A proline at the start of a helix marked the binding site on the target, a cytosolic protein from Roseomonas. In the starting antibody Fv, aromatic rings from the heavy and light chains gathered around it, while the heavy loops reached along the helix over glutamates and leucines. All structures and binding outcomes described here came from computation rather than measurement.

Target sequence: MTEDTVAKTETLVRHLREQEHHAEADRLQAAVKEKQGGNAFLEGLRDVCQTVLTALEAIDPKTELLAEELRLEIDRRLGHNPAPPPTEKA

Starting antibody: VH: QITLKESGPTLVKPTQTLTLTCTFSGFSKDDGVAFASWIRQPPGKALEWLASILYLDIKRYNPSLKSRLTVTKDTSKNQVVLTMTNMDPVDTATYYCARTDGLYFAYWGQGTLVTVSS VL: DIQMTQSPSSLSTSVGDRVTITCRASQDVDDDVAWYQQKPGKAPKLLIYDASKLQSGVASRFSGSGSGTDFTFTISSLQPEDVATYFCQQSNYYPWTFGQGTKLEIK

Predicted structure:
């Protein structure tokens, strides 16, 4: 995990806590502390980013942009195509 | 050179649906992480943000207008499309497409005036 | 929604004068404020972002300051080409909201 990815993750944690999304912030913080650089760590970060983008309500624009940047960065490192966005409402 | 251009009708009757297309050029695929947005300005009044769409197809709408708005994109054509239903004369405005750099609208189209008249 | 209230609504002054425009947010928006210039019949142009940072290619006579709820935009020495409407915008909360604008004219 690069220094840039750690810094972005810590910033995302701070934003999530400010918006009262403590469970997601805790998941990110625990993942950073494990110091695992492998795919399990990256997949955990990706899952939280996905939750932020698609399932959480009342997130602010900077948190949303950061979560998207981080998810795309993680997908590139995992060799994944980005997960398709959730189906939009009709 | 990065450019954005709005296209669509300039005259719409009340109750009709407005469809506007924004075409982006001069951007690379690596420039996709940003808010592509629609913003309008009634004559002599403040700008009003309408909708945004992100690279991963995440969509956000102004809550006051959410029931009337749909934003979509076609990355193969470098286009973002706004649909706004049930137009009314109070919706007469210049409609801009814009794109952020970070959280701020650094790139704007020229705007297109849409007149809604009975 | 966050209201962005600008003052004054219009201003007429002379070339070379210092121009000050203020913007007040109805709640704390950190430093997530931008300032735009709009000339008649044209799209807005971004001048200042993050309350105080100058956008690339923008003249150094433009500046911004503030955080929280009170923000100031300054033109240190007014030039003829600065005749325009100026407005602030907050990006801290959805919906993004804009000030009503300040029309700047030269006497």

Numbering runs sequentially along each chain. Antibody residues are labelled heavy or light, and all others belong to the target. Each candidate was made from the template, the best design up to that point, and compared with it.

The first candidate carried heavy D57F + heavy R60K + light S91N, and predicted affinity fell sharply. Heavy Arg60 had formed a salt bridge with target Glu64 and a hydrogen bond to the Leu53 backbone, which lysine may have failed to reproduce. Removing heavy Asp57 from beside the like-charged Glu88 looked sensible, but the candidate could not be placed reliably, leaving the cause open.

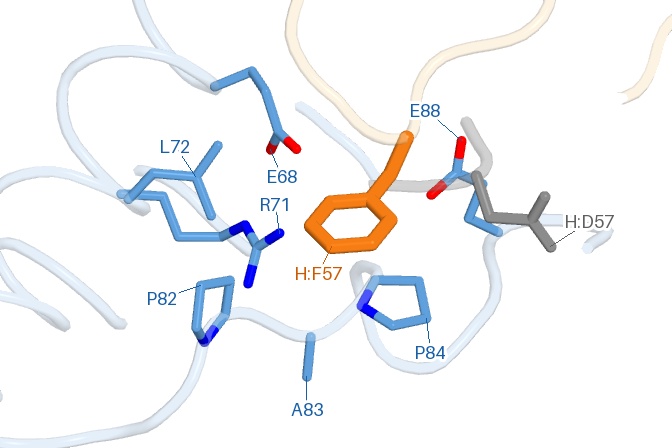
Heavy D57F near target Arg71, Leu72 and Glu88, with the old side chain gray, the new one orange and target residues blue. Only one of the repeated predictions is pictured each time, with dashes for its possible hydrogen bonds; a bond that most other predictions lack is treated as absent in the text.

Heavy V33G + heavy L103W + light D30S was far inferior by the score. Heavy Val33 had rested against Leu65 and Glu69, heavy Leu103 had covered Pro61, Lys62 and Leu65, and light Asp30 had paired with Lys62. No dependable binding geometry emerged, so lost packing, excess bulk and the missing charge all remained suspects.

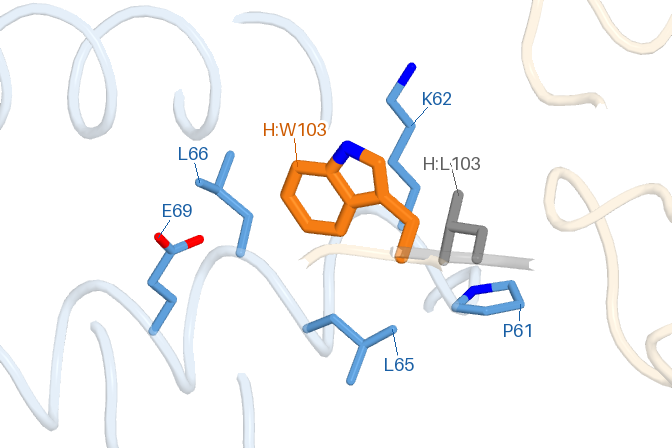
Heavy L103W beside target Pro61, Lys62 and Leu65.

With heavy R60H alone, predicted affinity rose, and this candidate became the template. Histidine gave up arginine's salt bridge and its bond to the Leu53 backbone, but stayed against Glu64 and hydrogen-bonded to it. A compact polar side chain may have been easier to hold in place than a long, flexible one.

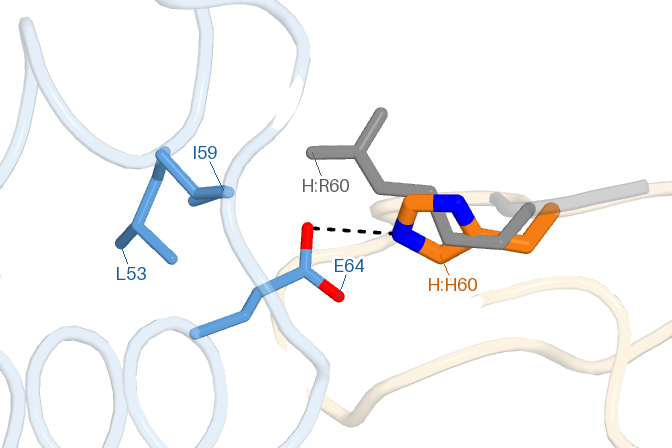
Heavy R60H with target Leu53, Ile59 and Glu64.

Next came heavy V33A + light Y93S, whose predicted effect was positive; both were carried forward. Heavy Ala33 lay against Glu68 and Glu69, where valine had met Leu65 and Glu69. Light residue 93 only grazed Pro61 in either form. A smaller side chain plausibly suited the helix surface, although neither mutation was tested alone.

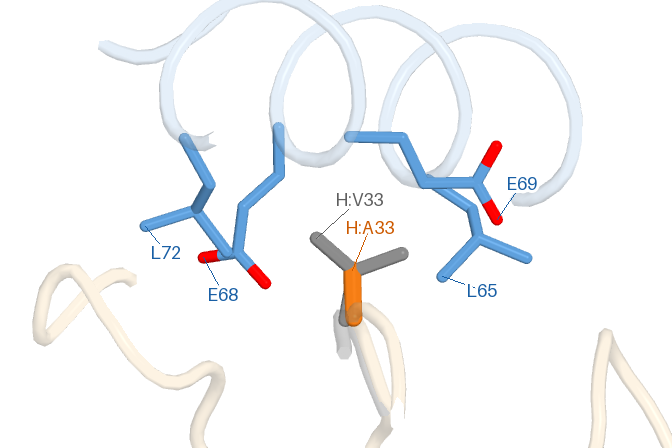
Heavy V33A near target Leu65, Glu68 and Glu69, with the old antibody laid onto the new pose.

Heavy A33V + heavy F35N left predicted affinity about level, and the template was retained. Neither new residue kept a steady contact, so the packing of heavy Phe35 against Pro61 and Leu65 was lost. The antibody shifted, however, bringing heavy Lys59 against Glu88 and light Asp30 into a salt bridge with Lys62, which may have compensated.

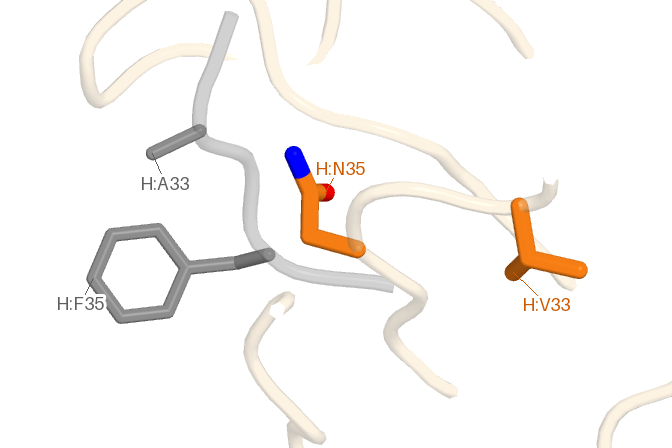
Heavy A33V + heavy F35N, with no target residue close enough to be drawn.

For light D32E + light Y94R, the predicted effect was neutral, and neither was kept. Light Glu32 preserved the salt bridge to Lys62. Light Arg94 stayed on Pro61, replaced tyrosine's hydrogen bond to Glu64 with a salt bridge, and bonded to the Ile59 backbone. In the shifted complex, Leu65 lost heavy Leu103 but gained heavy Ala33. The added polar bonds thus brought no net benefit.

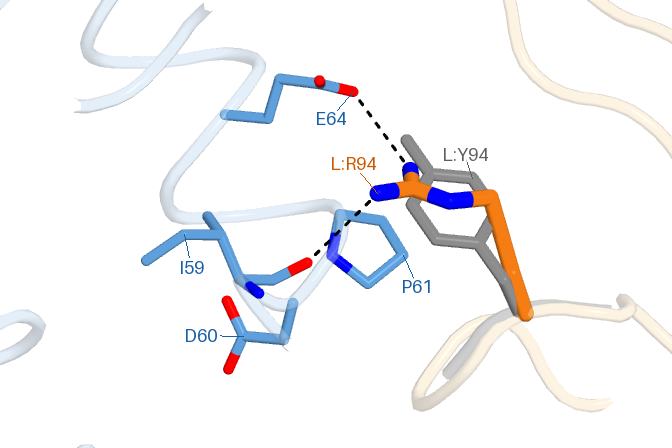
Light Y94R beside target Ile59, Pro61 and Glu64.

Heavy A34S + heavy G102S + light Y94D had a strongly negative predicted effect and yielded no trustworthy pose. The two heavy positions had only brushed the helix, whereas light Tyr94 had engaged Pro61 and Glu64. Aspartate there would remove the ring and set a negative charge near Glu64, a likely but unproven cause.

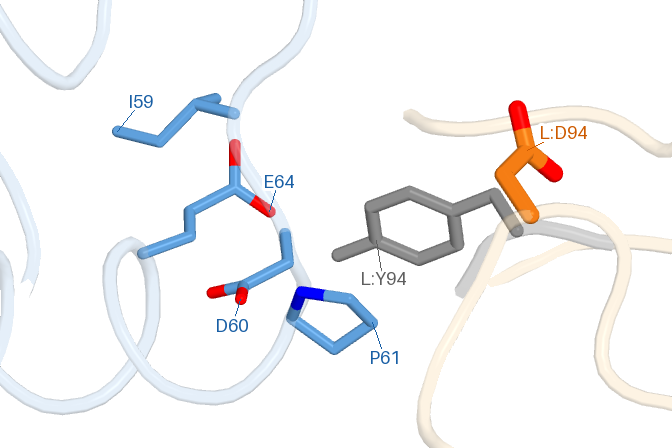
Light Y94D laid onto the earlier pose, near target Asp60, Pro61 and Glu64.

The single mutation heavy L56I was inferior by the score. Leucine had packed against Glu68, Arg71 and Leu72 while its backbone hydrogen-bonded to Glu68. Isoleucine kept Arg71 and reached Leu53 but lost the rest. Since the two are isomers, shape probably mattered: branching next to the backbone may have disturbed the loop's approach to Glu68.

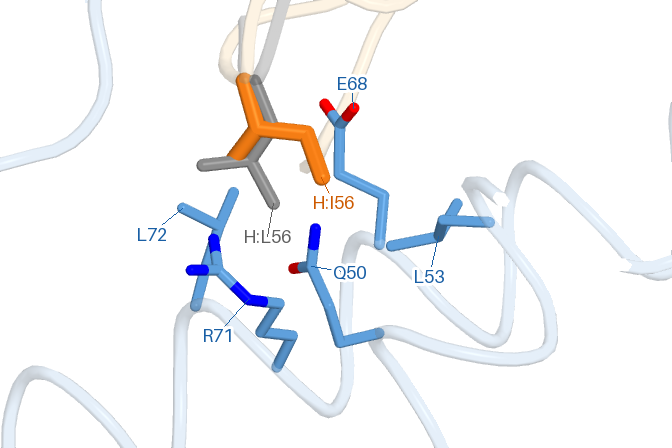
Heavy L56I among target Leu53, Glu68, Arg71 and Leu72.

After heavy D30Y + light Y94I + light W96V, predicted affinity fell steeply. The antibody adopted a different pose, in which heavy residue 30, previously without a steady partner, touched Leu72, Arg76 and Pro82 and bonded to the Gly79 and His80 backbones. Meanwhile light Ile94 kept Pro61 but lost the Glu64 bond, and light Val96 lost Pro61. The new patch apparently could not make up for weakening the original one.

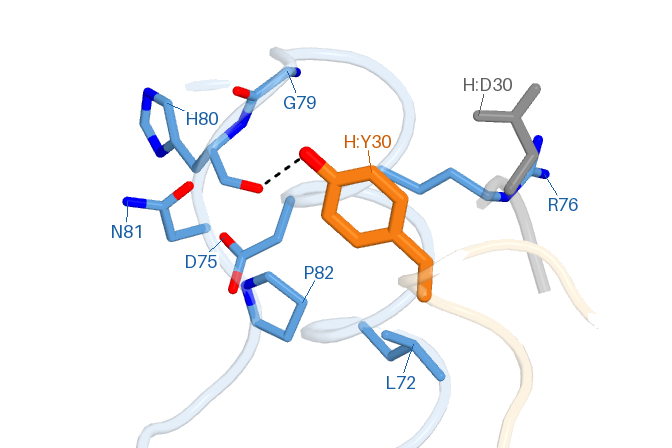
Heavy D30Y near target Arg76, Gly79, His80 and Pro82, with the old antibody laid onto the new pose.

The pair heavy I58M + light D32W had a negative predicted effect. Here too the binding geometry changed, and heavy residue 58 left Leu53 for Lys89. Light Trp32 lay against His15 and Lys62, replacing aspartate's salt bridge. The longer methionine or the bulky tryptophan might have forced the rearrangement.

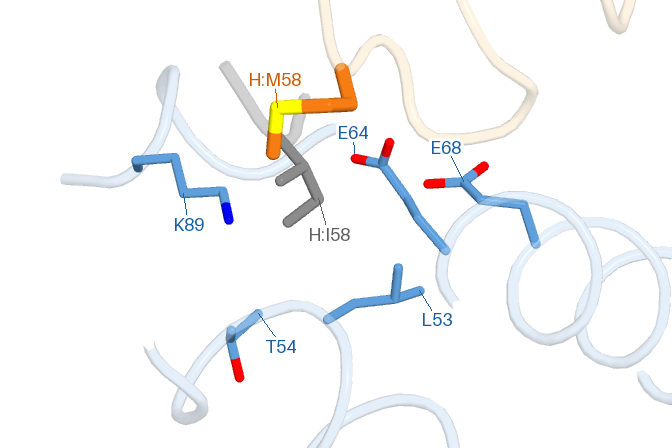
Heavy I58M with target Leu53, Thr54 and Lys89.

Heavy S28E + heavy H60M proved far inferior by the score, and its placement on the target was uncertain. Heavy Ser28 had made no lasting contact, but heavy His60 had given Glu64 a hydrogen bond that methionine could not donate. That loss was a plausible cause, as was adding negative charge against an acidic target.

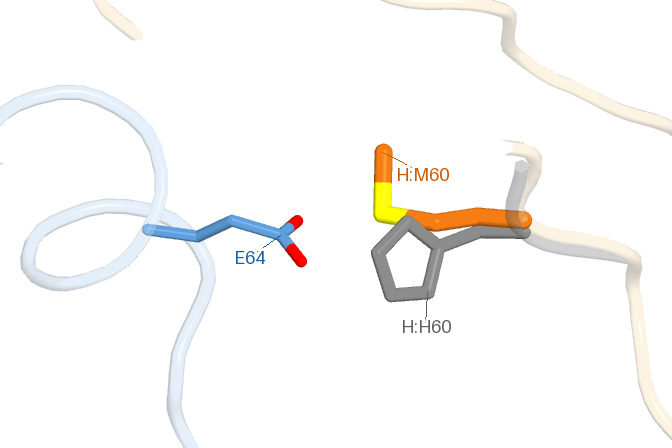
Heavy H60M laid onto the earlier pose, beside target Glu64.

Heavy F35Y + heavy H60R roughly tied with the template, which stayed in place. Heavy Tyr35 hydrogen-bonded to Glu64 and the Pro61 backbone, and its packing moved from Pro61 and Leu65 to Glu64 and Leu65. Heavy Arg60 regained its original contacts in a shifted pose. Because arginine had earlier trailed histidine, tyrosine may have offset that cost, but it was never tested alone.

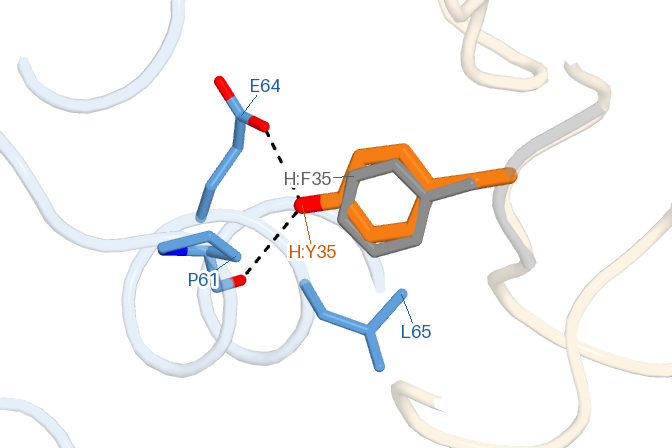
Heavy F35Y near target Pro61, Glu64 and Leu65, with the old antibody laid onto the new pose.

With heavy L54F + heavy Y104K + light N92Y, the predicted effect was strongly negative. The pose shifted, yet heavy residue 54 still met Glu64 and Glu68, heavy residue 104 still lacked a steady partner, and light residue 92 still skimmed Asp60 and Pro61. The contacts did not explain this result.

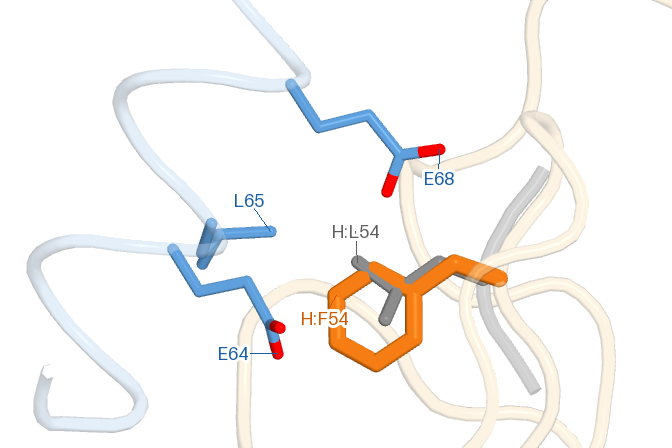
Heavy L54F beside target Glu64, Leu65 and Glu68.

Heavy I58V + light D32Y + light W96F was superior by the score and became the template. The smaller heavy Val58 and light Phe96 retained Leu53 and Pro61, respectively. Light Tyr32 exchanged the salt bridge with Lys62 for packing, which a ring can offer to lysine's long hydrocarbon stem. The antibody shifted, and heavy Ala33 gained Leu65. The fit may have improved overall, but no single mutation could be credited.

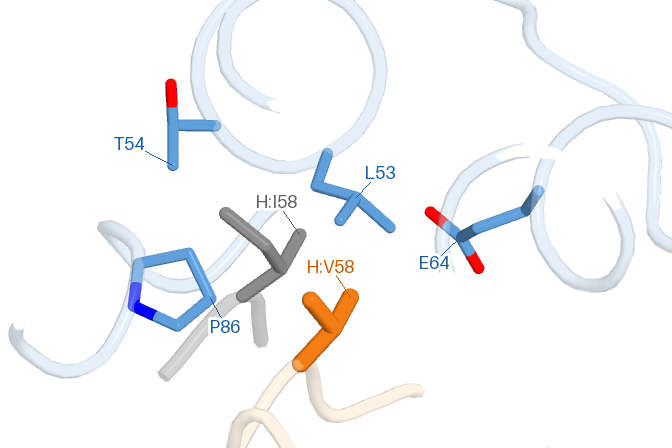
Heavy I58V with target Leu53, Thr54 and Pro86.

Heavy L54I + heavy L56K + light Y94R brought a large fall in predicted affinity. In a different pose, both heavy positions lost Glu68, and heavy Lys56 also left Arg71 and Leu72, ending up near the like-charged Arg46. Light Arg94 kept Pro61 and formed a salt bridge with Glu64. As that arginine had been tolerated in an earlier pair, the heavy mutations were the likelier cause.

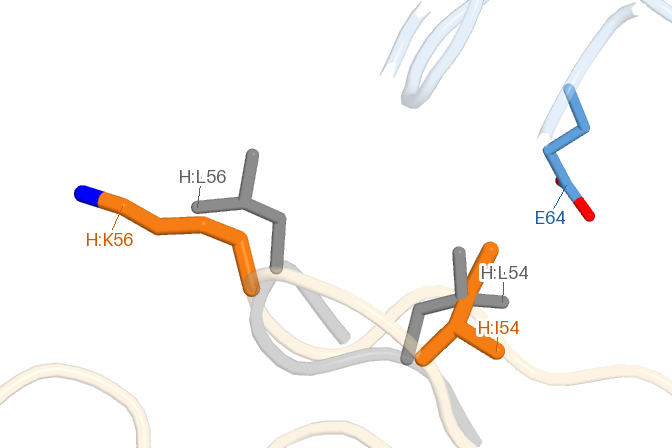
Heavy L54I + heavy L56K near target Glu64, with the old antibody laid onto the new pose.

On its own, heavy G32D made little difference to the score and was not adopted. Glycine had made no steady contact, and aspartate only just reached Glu68 and Leu72. Elsewhere, heavy Tyr55 gained Pro82 while heavy Ala33 lost Leu65, changes that may have cancelled out.

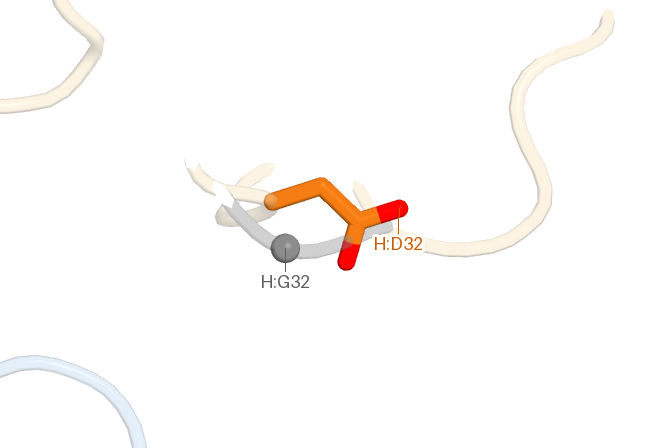
Heavy G32D, with no target residue near enough to be drawn.

For heavy A33G + heavy L103F + light N92P, predicted affinity fell a long way, and no reliable complex was obtained. Heavy Ala33 and heavy Leu103 had both packed against Leu65, while light Asn92 had been marginal. This echoed the earlier pairing of glycine and an aromatic residue at these heavy positions, although proline could also have distorted the light loop.

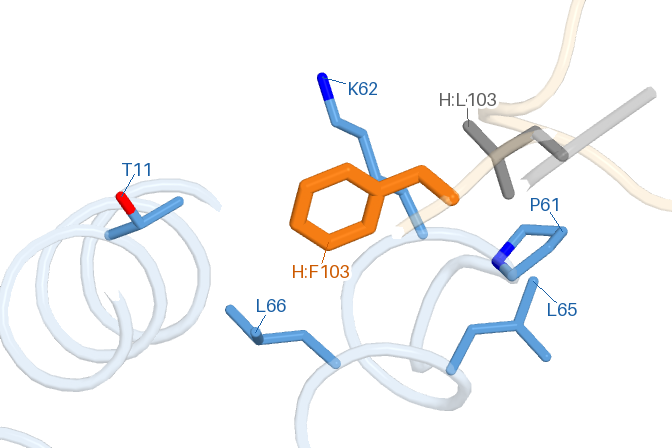
Heavy L103F beside target Pro61, Lys62 and Leu65.

Heavy V58G left predicted affinity essentially unchanged, so valine stayed. Glycine lost the packing against Leu53 and made only glancing contact with Glu64, suggesting that this side chain contributed little.

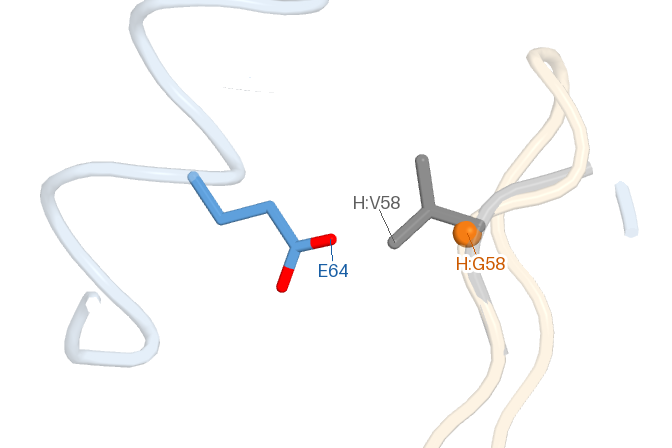
Heavy V58G near target Glu64, with the old antibody laid onto the new pose.

The best design overall carried heavy V33A + I58V + R60H and light D32Y + Y93S + W96F. It was far superior to the starting antibody by the score, and its interface was modelled with confidence.

Final antibody: VH: QITLKESGPTLVKPTQTLTLTCTFSGFSKDDGAAFASWIRQPPGKALEWLASILYLDVKHYNPSLKSRLTVTKDTSKNQVVLTMTNMDPVDTATYYCARTDGLYFAYWGQGTLVTVSS VL: DIQMTQSPSSLSTSVGDRVTITCRASQDVDDYVAWYQQKPGKAPKLLIYDASKLQSGVASRFSGSGSGTDFTFTISSLQPEDVATYFCQQSNSYPFTFGQGTKLEIK

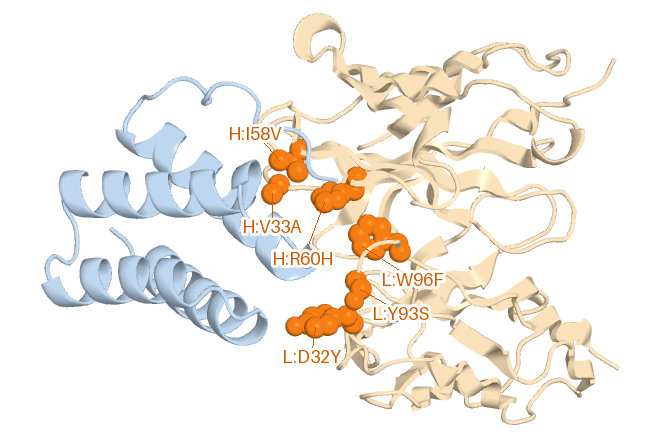
The whole final complex, with the target pale blue, the antibody pale orange and side chains that differ from the start as orange spheres.

The predictions favored aromatic rings around target Pro61, supplied by heavy Phe35, light Tyr94 and light Phe96, with light Tyr32 against Lys62. At Glu64 they favored hydrogen-bond donors, heavy His60 and light Tyr94, and salt bridges offered no evident advantage. Along the helix, the preferred arrangement had a small alanine at heavy 33, leucines at heavy 54, 56 and 103, and backbone hydrogen bonds from heavy Tyr55 and heavy Leu56 to Glu68. Heavy 58 could be small.

The clearest thing to avoid was isoleucine at heavy 56, which lowered predicted affinity by itself. Combined mutations argued less directly against lysine there, glycine at heavy 33 together with an aromatic residue at heavy 103, and side chains at heavy 60 or light 94 unable to donate a hydrogen bond to Glu64.